The target is a fatty acid desaturase, or possibly one domain of it. Its site spans strands, loops and helices, and the binder is a nanobody, numbered sequentially along its chain. All structures and binding effects described here are computed, not measured.

Target sequence: MDFIDVNAIRNWHAHVYFDAASRDAAWTFRQTIEARFGAIIELGRFHERPVGPHPAWSYQIAFGAAQFDEIVPWLVLNHGALDIFLHPNTGDDLRDHRDSAVWIGKSYALNLDALAR

Starting nanobody: QVQLVESGGGLVQPGGSLRLSCAASGFNFGVNKMYWVRQPPGKGLEWVSGIDVYPDDTIYADSVEGRFTIIRDNDKKMVYLQMTSLKTEDTAVYYCAKGEMYSGQLWPDYEGQGTQVTVSS

Predicted structure:
């Protein structure tokens, strides 16, 4: 049985999912994340449409392995009604999104065709 | 405030070389993949190259692979594009960007103002 070493993880992305009904809550949550963690993470654009493999509106949180134990537990405790798709980045985008997915809240079916091409 | 400032463009003959630079500030550079995109005259944006947070993991559009090299310097918060064997079809405004890349399409969070590269006899 072959296992992948944790050192293969280069950084992490968390995607906060939302829609028109939860847009204001998602924005407020984004502002809170920026205020608390802005020095150690990077927040992406607030997408009010599906982009890439994501089946909902979303924004990205990028962070390193060294910040995982600070931000991820906070997201687990505080995501409320917003659902979060967390995945590592190892250089294999399809495997990272399909096989290494972590869902905080409800899970979604990703549009994996966006990753194959 | 996020800023990406490109420089190093100019006029060069076919077969020549140029090195583009991108100075980044106002964001956590080391946790972001970085990209070069370009806009040829009268065309839309096309993706050129990307570099992972790990500098040795690079990707290139087929049209530039083997001729262009993307480089990052995390200490100086710089991205470079070393261009060699330039062709007239490389004429474009080149932009440094950060964002999400899916299936060869970049969804930029931010991009710079661009630097013009003109390849002409």
């Amino acid at each position: 049985m072959d296992f992948i070493d944790v050192n293969a993880i280069r950084n992490w992305h968390a995607h906060v999912y939302f829609d028109a009904a939860s847009r204001d809550a998602a924005w407020t949550f984004r502002q809170t994340i920026e205020a608390r963690f802005g020095a150690i993470i990077e927040l992406g654009r607030f997408h009010e449409r599906p982009v890439g493999p994501h089946p909902a509106w979303s924004y990205q949180i990028a962070f390193g392995a060294a910040q995982f134990d600070e931000i991820v537990p906070w997201l687990v405790l505080n995501h409320g009604a917003l659902d979060i798709f967390l995945h590592p980045n190892t250089g294999d985008d399809l495997r990272d999104h399909r096989d290494s997915a972590v869902w905080i809240g409800k899970s979604y079916a990703l549009n994996l065709d966006a990753l194959a091409r | 405030q996020v800023q990406l400032v490109e420089s190093g463009g100019g006029l060069v003959q076919p077969g020549g070389s140029l090195r583009l630079s991108c100075a980044a500030s106002g964001f956590n550079f080391g946790v972001n993949k970085m990209y070069w995109v370009r806009q040829p005259p009268g065309k839309g944006l096309e993706w050129v190259s990307g570099i992972d947070v790990y500098p040795d993991d690079t990707i290139y559009a087929d049209s530039v692979e083997g001729r262009f090299t993307i480089i990052r310097d995390n200490d100086k918060k710089m991205v470079y594009l070393q261009m060699t064997s330039l062709k007239t079809e490389d004429t474009a405004v080149y932009y440094c960007a950060k964002g999400e890349m899916y299936s060869g399409q970049l969804w930029p969070d931010y991009e710079g103002q661009g630097t013009q590269v003109t390849v002409s006899s």

Each candidate is compared with the parent, the best design so far. Mutated residues belong to the binder, and the residues they touch belong to the target.

Would I regret ordering aspartate in place of Tyr54, which rests against target Arg10, with glycine in place of Ser103, which touches and hydrogen-bonds to target Ala114?

Prediction: No, binding improves, and this candidate becomes the parent. Asp54 still touches Arg10, and Gly103 keeps only the backbone-to-backbone bond with Ala114. Binder Tyr102 gains packing against target His54, while binder Lys33 loses its salt bridge to target Asp93. An acid may suit the positive arginine, but neither mutation is tested alone.

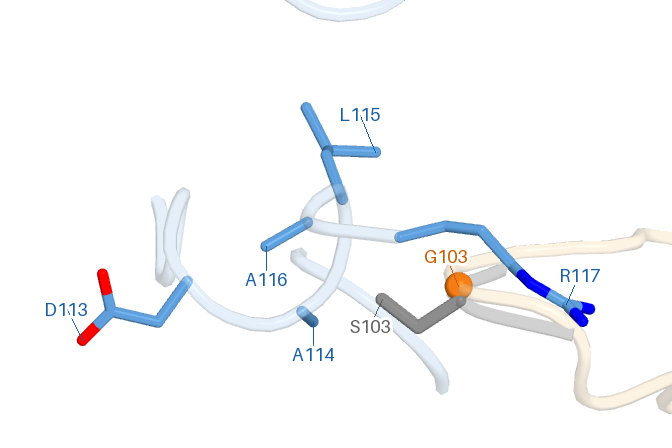
Glycine in place of Ser103 near target Ala114, with the old side chain gray, the new residue orange and the target blue. Throughout, dashed lines are the polar contacts of just the one model drawn; the text follows the consensus of the predictions, so the two can differ.

How does binding change with asparagine in place of Phe27, which lies against target Glu42, and glutamate in place of Asp52, which forms a salt bridge with target Arg10?

Prediction: It stays about as it is, and the parent is kept. Asn27 meets target Ala39, and Glu52 only grazes Arg10. New hydrogen bonds from binder Asn32 to target His13 and Glu42 may offset the lost salt bridge.

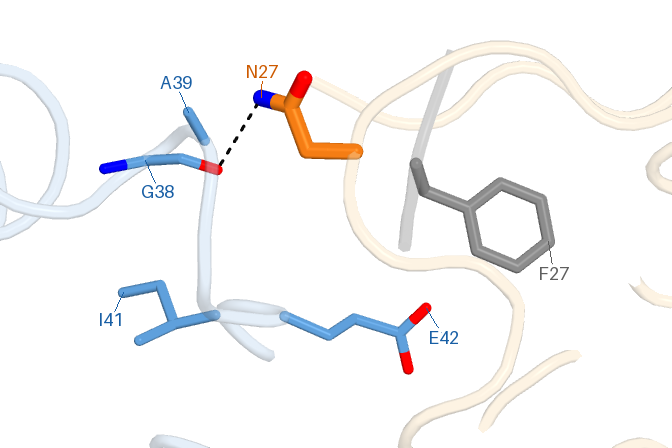
Asparagine in place of Phe27, near target Ala39 and Glu42.

Binder Tyr102 contacts target Gly52, Pro53, His54 and Leu115, hydrogen-bonding to the histidine, while Trp107 covers target Val51 and Gly52. Do threonine in place of Tyr102 and alanine in place of Trp107 damage binding?

Prediction: They do; binding suffers greatly, and the nanobody cannot be placed reliably. Removing both rings probably strips away too much packing surface.

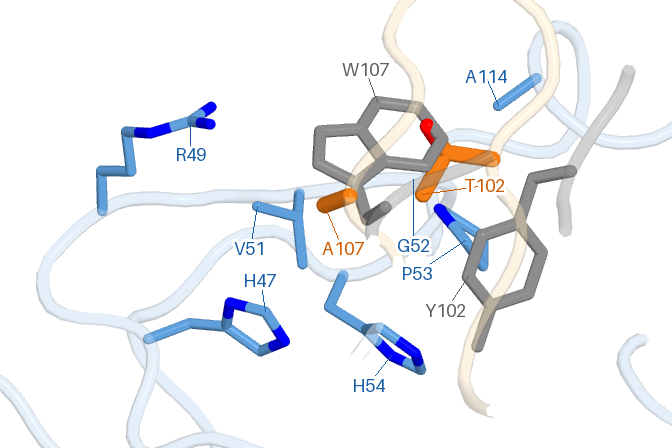
Threonine in place of Tyr102 and alanine in place of Trp107, near target Val51 through His54.

Binder Gly104 grazes target Arg117, while Asp109 touches target Gly44 and hydrogen-bonds to Arg45. True or false: tryptophan in place of both Gly104 and Asp109 would cost some binding?

Prediction: True, much is lost. No dependable arrangement emerges, perhaps because two bulky rings cannot fit where small residues sit.

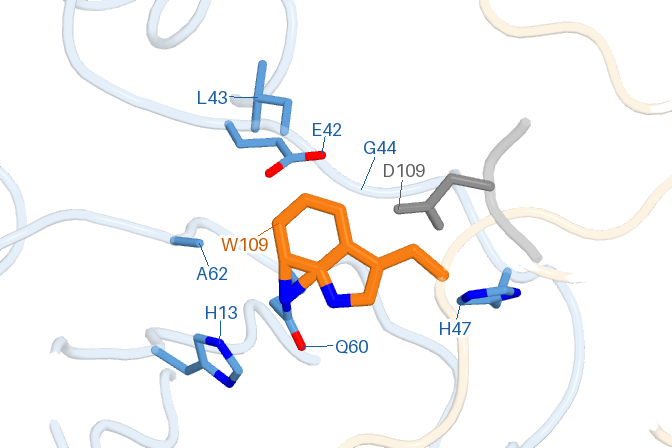
Tryptophan in place of Asp109, near target Glu42, Gly44 and His47.

Binder Val31 touches target Ala62 and Phe63, with a backbone hydrogen bond to Asn11, while Asp57 forms a salt bridge with target Arg10. Would I regret leucine in place of Val31 and serine in place of Asp57?

Prediction: No, binding improves, and both mutations carry forward. Leu31 nestles against target Ile41, Glu42 and Phe63, and Ser57 hydrogen-bonds to Arg10. The longer leucine plausibly fills this largely hydrophobic patch better, though the gain belongs to the pair.

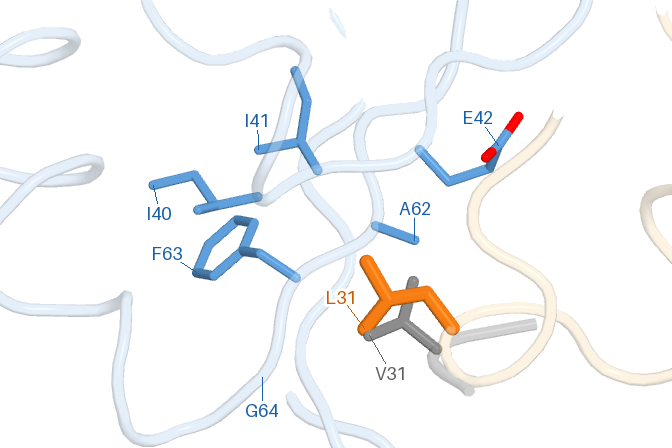
Leucine in place of Val31, near target Ile41, Glu42 and Phe63.

What happens to binding with histidine in place of Leu31, which sits against target Ile41, Glu42 and Phe63?

Prediction: It erodes sharply, leaving no trustworthy binding geometry. A rigid, polar ring probably fits this patch poorly.

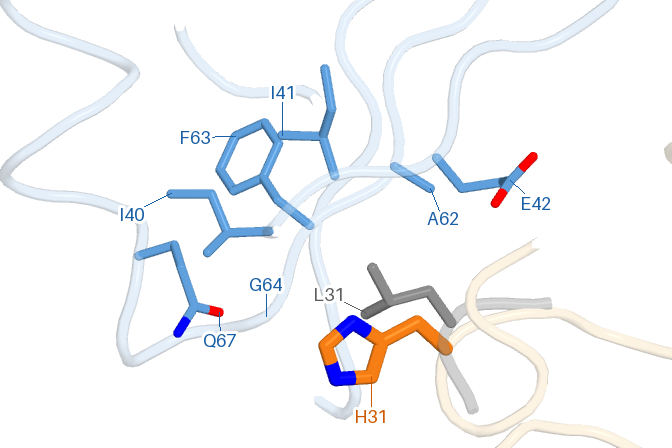
Histidine in place of Leu31, laid onto the parent's pose near target Ile41 and Phe63.

Is binding damaged by tyrosine in place of both Leu31, on that same patch, and Gly104, which skims target Arg117?

Prediction: It is, severely. Tyr31 touches target Ile40, Ile41 and Phe63 and hydrogen-bonds to Gln67 and, through its backbone, Asn11. Binder Tyr104 and Ile59 both meet Arg117. These added contacts do not explain the loss, though crowding might.

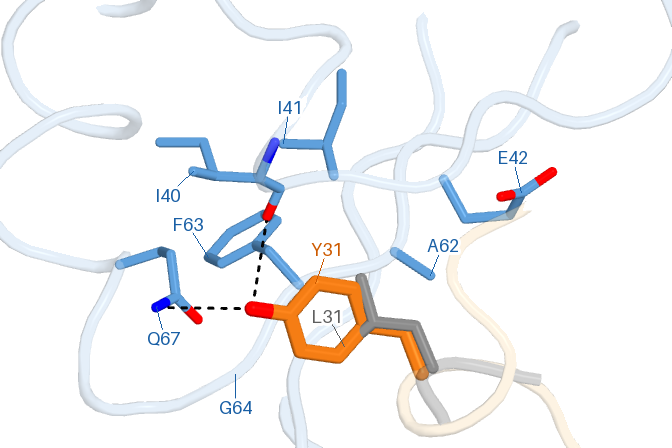
Tyrosine in place of Leu31, near target Ile40, Phe63 and Gln67.

True or false: glutamine in place of Asn32, which touches target Glu42, and lysine in place of Val53, which touches target Arg10, would cost binding?

Prediction: True, and the loss is large. Gln32 hardly reaches Glu42, Lys53 hydrogen-bonds to the Arg10 backbone, and binder Leu31 leaves target Phe63. A positive charge beside arginine and the disturbed leucine packing could both contribute.

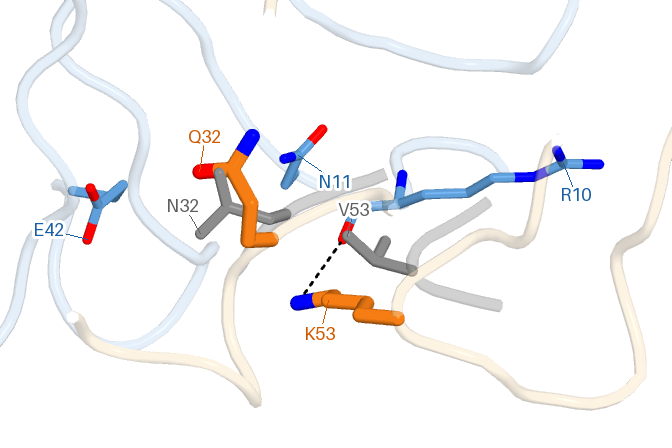
Lysine in place of Val53 and glutamine in place of Asn32, near target Arg10, Asn11 and Glu42.

Would I regret glycine in place of Asn32, beside target Glu42, together with glutamate in place of Asp109, which holds target Gly44 and Arg45?

Prediction: Probably; binding gets worse. Gly32 makes no lasting contact. Glu109 touches Gly44 and Arg45 and keeps its own backbone hydrogen bond, but loses the bond to the Arg45 backbone. Binder Glu100 and Tyr102 also lose their bonds to target His47 and His54, suggesting a loosened polar network.

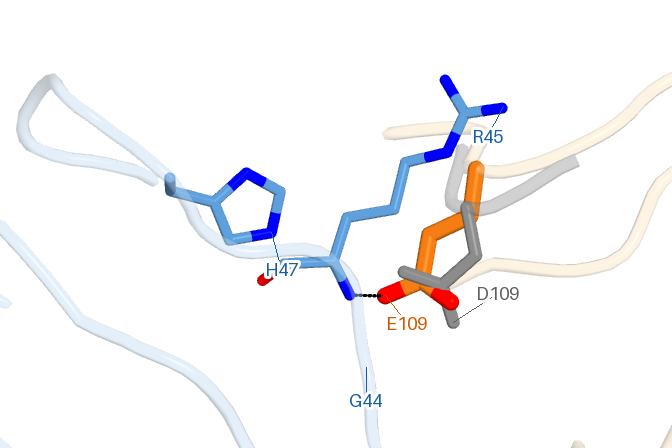
Glutamate in place of Asp109, near target Gly44, Arg45 and His47.

How does binding respond to tyrosine in place of both Asn32, which contacts target Glu42, and Glu100, which hydrogen-bonds to target His47 and leans on Gln60?

Prediction: It falls steeply, and no reliable complex emerges. The rings may be too large for these polar positions, but their effects cannot be separated.

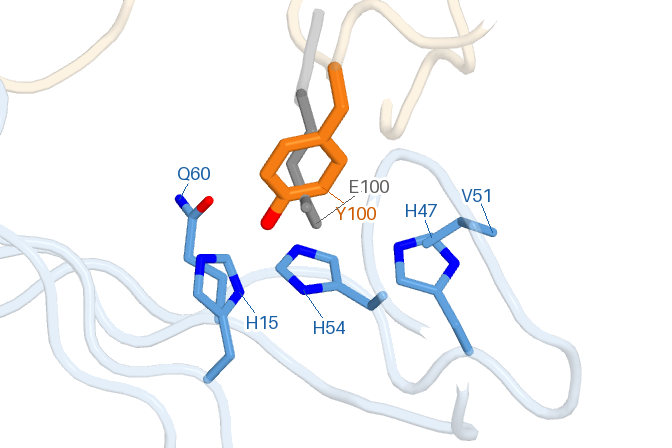
Tyrosine in place of Glu100, near target His15, His47 and Gln60.

Does isoleucine in place of Trp107, which in this parent rests on target Val51, damage binding?

Prediction: It does; binding suffers. Ile107 still touches Val51, but binder Glu100 moves its hydrogen bond from target His47 to Gln60, and binder Tyr102 loses packing against target His54. A branched side chain may support these neighbors less well than a flat ring.

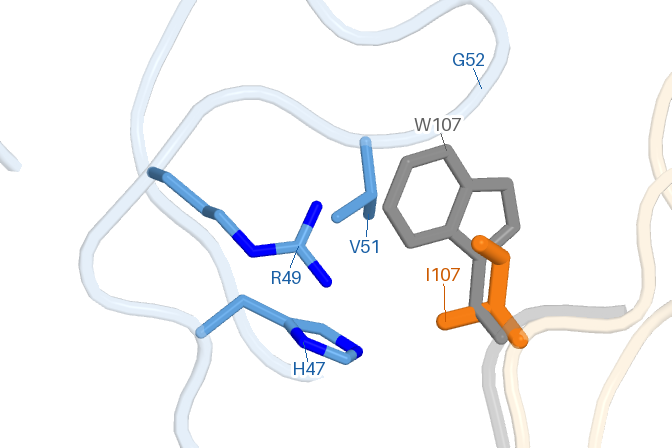
Isoleucine in place of Trp107, near target Arg49, Val51 and Gly52.

True or false: phenylalanine in place of Leu31, which contacts target Ile41, Glu42 and Phe63, would cost binding?

Prediction: True, a great deal. Phe31 keeps those partners and adds target Ile40 and Gln67, yet binder Glu100 loses its bond to target His47 and binder Tyr102 lets go of target His54. The ring may shift the nanobody enough to spoil contacts elsewhere.

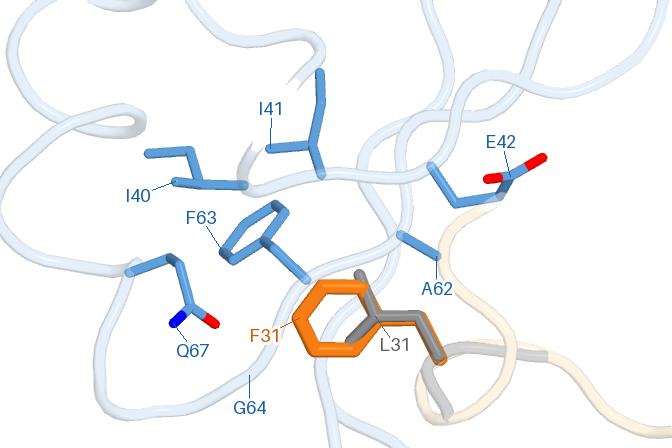
Phenylalanine in place of Leu31, near target Ile40, Phe63 and Gln67.

Binder Asn28 hydrogen-bonds to the backbones of target Gly38 and Ile41 and, through its own backbone, to Glu42, while Gly103 shares a backbone bond with target Ala114. Would I regret phenylalanine in place of Asn28 and serine in place of Gly103?

Prediction: Very likely; binding gets far worse. Phe28 lies against target Ala39, Ile40 and Ile41 and keeps the bond to Glu42, but its side chain cannot form asparagine's hydrogen bonds. Ser103 regains its earlier contacts with Ala114, while binder Ser57 and Glu100 lose their bonds to target Arg10 and His47. Losing the asparagine's hold on the target backbone is a plausible cause, though serine may share the cost.

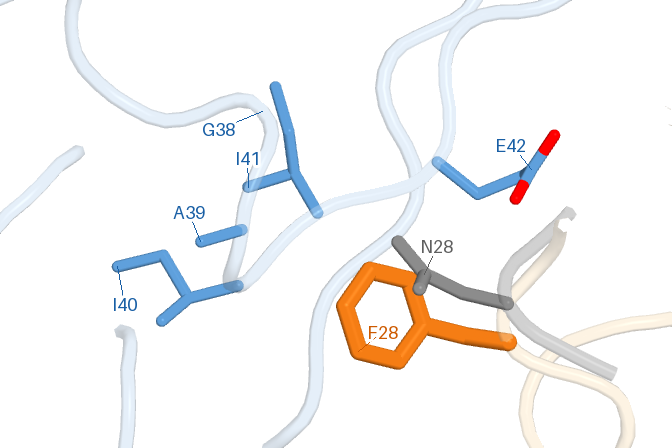
Phenylalanine in place of Asn28, near target Gly38 through Glu42.

How does binding change with phenylalanine in place of Leu31, on the patch around target Phe63, and asparagine in place of Glu100, the partner of target His47 and Gln60?

Prediction: It erodes greatly. Phe31 again spreads to target Ile40 and Gln67, while Asn100 hydrogen-bonds to Gln60 instead of His47. Phenylalanine alone is already costly, so asparagine's share is unclear.

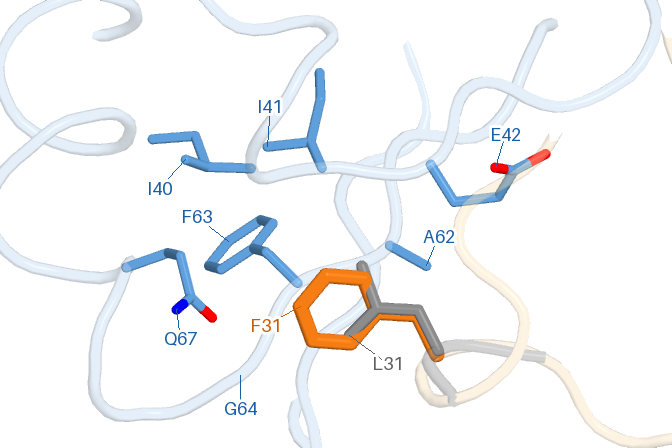
Phenylalanine in place of Leu31, near target Ile40, Ile41, Phe63 and Gln67.

Does serine in place of Asn32, which rests against target Glu42, damage binding?

Prediction: It doesn't; binding is about stable, and the parent is kept. Ser32 only brushes Glu42. Binder Glu100 switches its hydrogen bond from target His47 to Gln60, and binder Tyr102 loses packing against target His54. The asparagine's contact therefore seems dispensable. The same two shifts accompany isoleucine at position 107, so they probably cannot explain that candidate's loss by themselves.

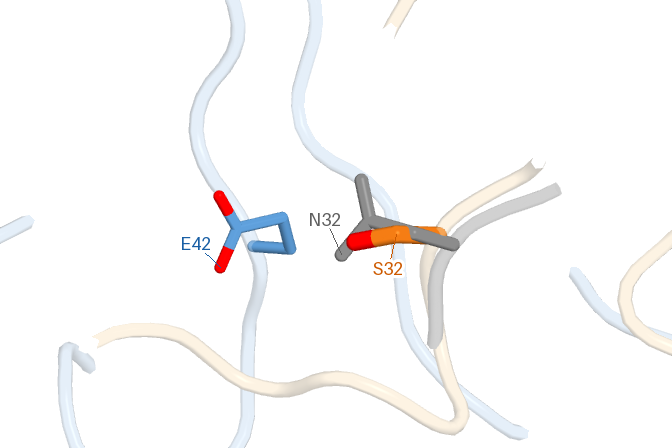
Serine in place of Asn32, near target Glu42.

True or false: serine in place of Glu100, which engages target His47 and Gln60, and tyrosine in place of Pro108, which skims target Arg45, would cost binding?

Prediction: True, much is lost. Ser100 scarcely reaches Gln60 and makes no bond to His47, while Tyr108 hydrogen-bonds to Arg45 through its backbone. Serine may be too short to span the gap, and replacing proline may loosen the binder's loop, but neither effect is isolated.

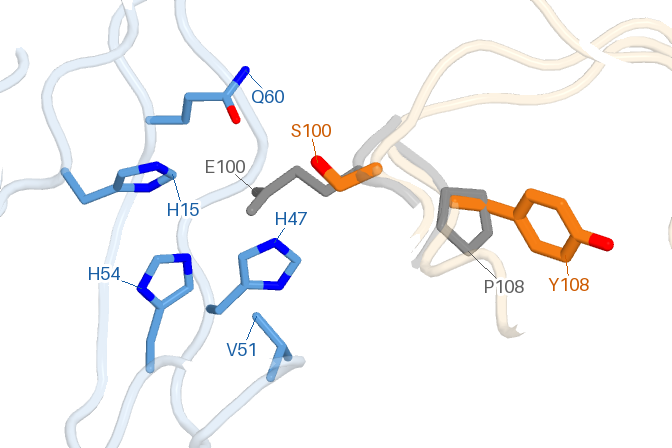
Serine in place of Glu100 and tyrosine in place of Pro108, with target His47, Val51 and Gln60.

Binder Ser57 hydrogen-bonds to target Arg10, while Tyr102 lies among target Gly52, Pro53, His54 and Leu115. Would I regret arginine in place of Ser57 and lysine in place of Tyr102?

Prediction: Very likely; binding gets far worse, and the nanobody finds no convincing position. Arginine could repel Arg10, and a flexible, charged lysine is probably a poor substitute for the tyrosine ring.

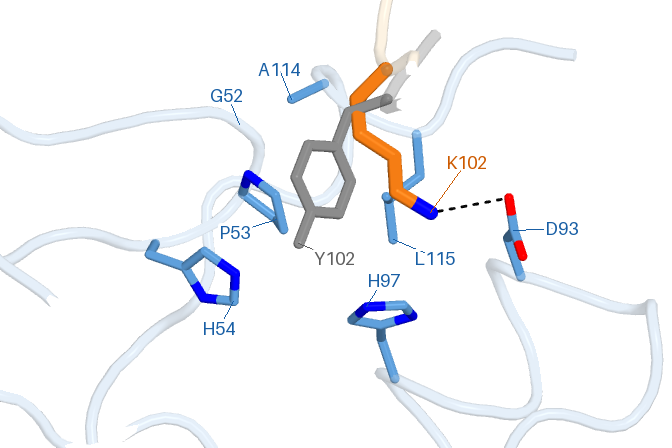
Lysine in place of Tyr102, near target Pro53, His54 and Leu115.

What happens to binding with arginine in place of Asp109, which touches target Gly44 and forms two hydrogen bonds with Arg45?

Prediction: It drops sharply, and the geometry of the complex becomes uncertain. A long, positive side chain probably crowds this spot and repels Arg45. Every candidate with a residue larger than aspartate here fares worse, although only this one changes the position alone.

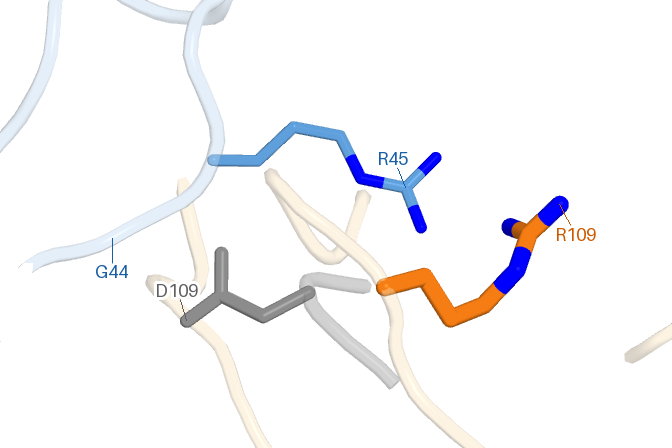
Arginine in place of Asp109, laid onto the parent's pose near target Gly44 and Arg45.

Does tyrosine in place of Trp107, which rests on target Val51, damage binding?

Prediction: It doesn't; binding improves, and the mutation carries forward. Tyr107 keeps Val51 and also lies against target Arg49 and Gly52. A single flat ring appears to fit this loop better than either the bulkier tryptophan or the branched isoleucine.

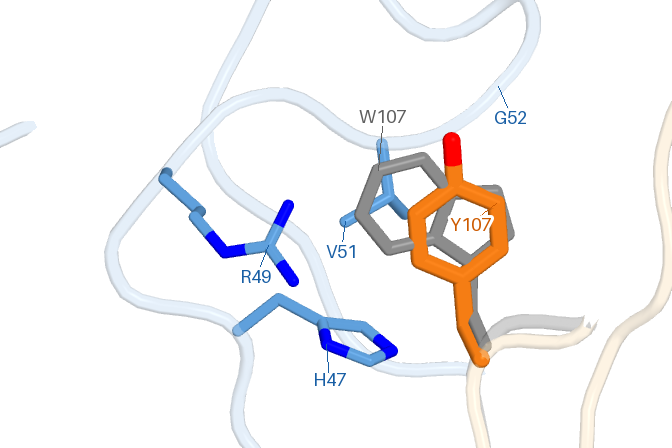
Tyrosine in place of Trp107, near target Arg49, Val51 and Gly52.

This last candidate is the best design overall. It carries leucine in place of Val31, aspartate in place of Tyr54, serine in place of Asp57, glycine in place of Ser103 and tyrosine in place of Trp107. It is predicted to bind far better than the starting nanobody, and its interface is modelled with confidence.

Final nanobody: QVQLVESGGGLVQPGGSLRLSCAASGFNFGLNKMYWVRQPPGKGLEWVSGIDVDPDSTIYADSVEGRFTIIRDNDKKMVYLQMTSLKTEDTAVYYCAKGEMYGGQLYPDYEGQGTQVTVSS

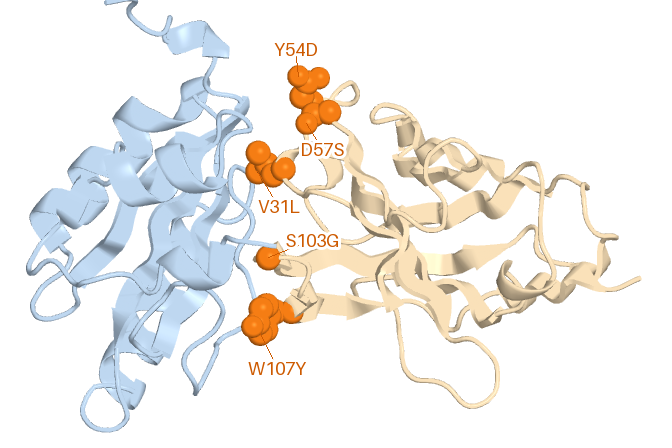
The whole final complex, with the target pale blue, the binder pale orange and the side chains that differ from the start shown as orange spheres.

The predictions favor a binder that lays two aromatic rings along the target loop from Arg49 to His54, with tyrosine the best residue tried at both 102 and 107. At binder position 31 they favor leucine against target Ile41, Glu42 and Phe63. Around target Arg10, the best design offers salt bridges from Asp52 and Asp54 and a hydrogen bond from Ser57.

They also favor keeping the polar contacts: binder Asn28 on the backbone of target Gly38 and Ile41, Glu100 reaching target His47 and Gln60, and the short Asp109 beside target Gly44 and Arg45. Glycine suffices at 103 for the backbone bond to target Ala114. Serine is tolerated at 32, as is asparagine at 27 paired with glutamate at 52.

The clearest things to avoid are rings at 31, isoleucine at 107 and arginine at 109. Paired mutations also argue, less directly, against positive charges near target Arg10, bulky residues at 104, and replacing binder Asn28, Glu100 or Tyr102. A larger side chain that touches more of this target can still lower predicted binding, so fit appears to matter more than added contact.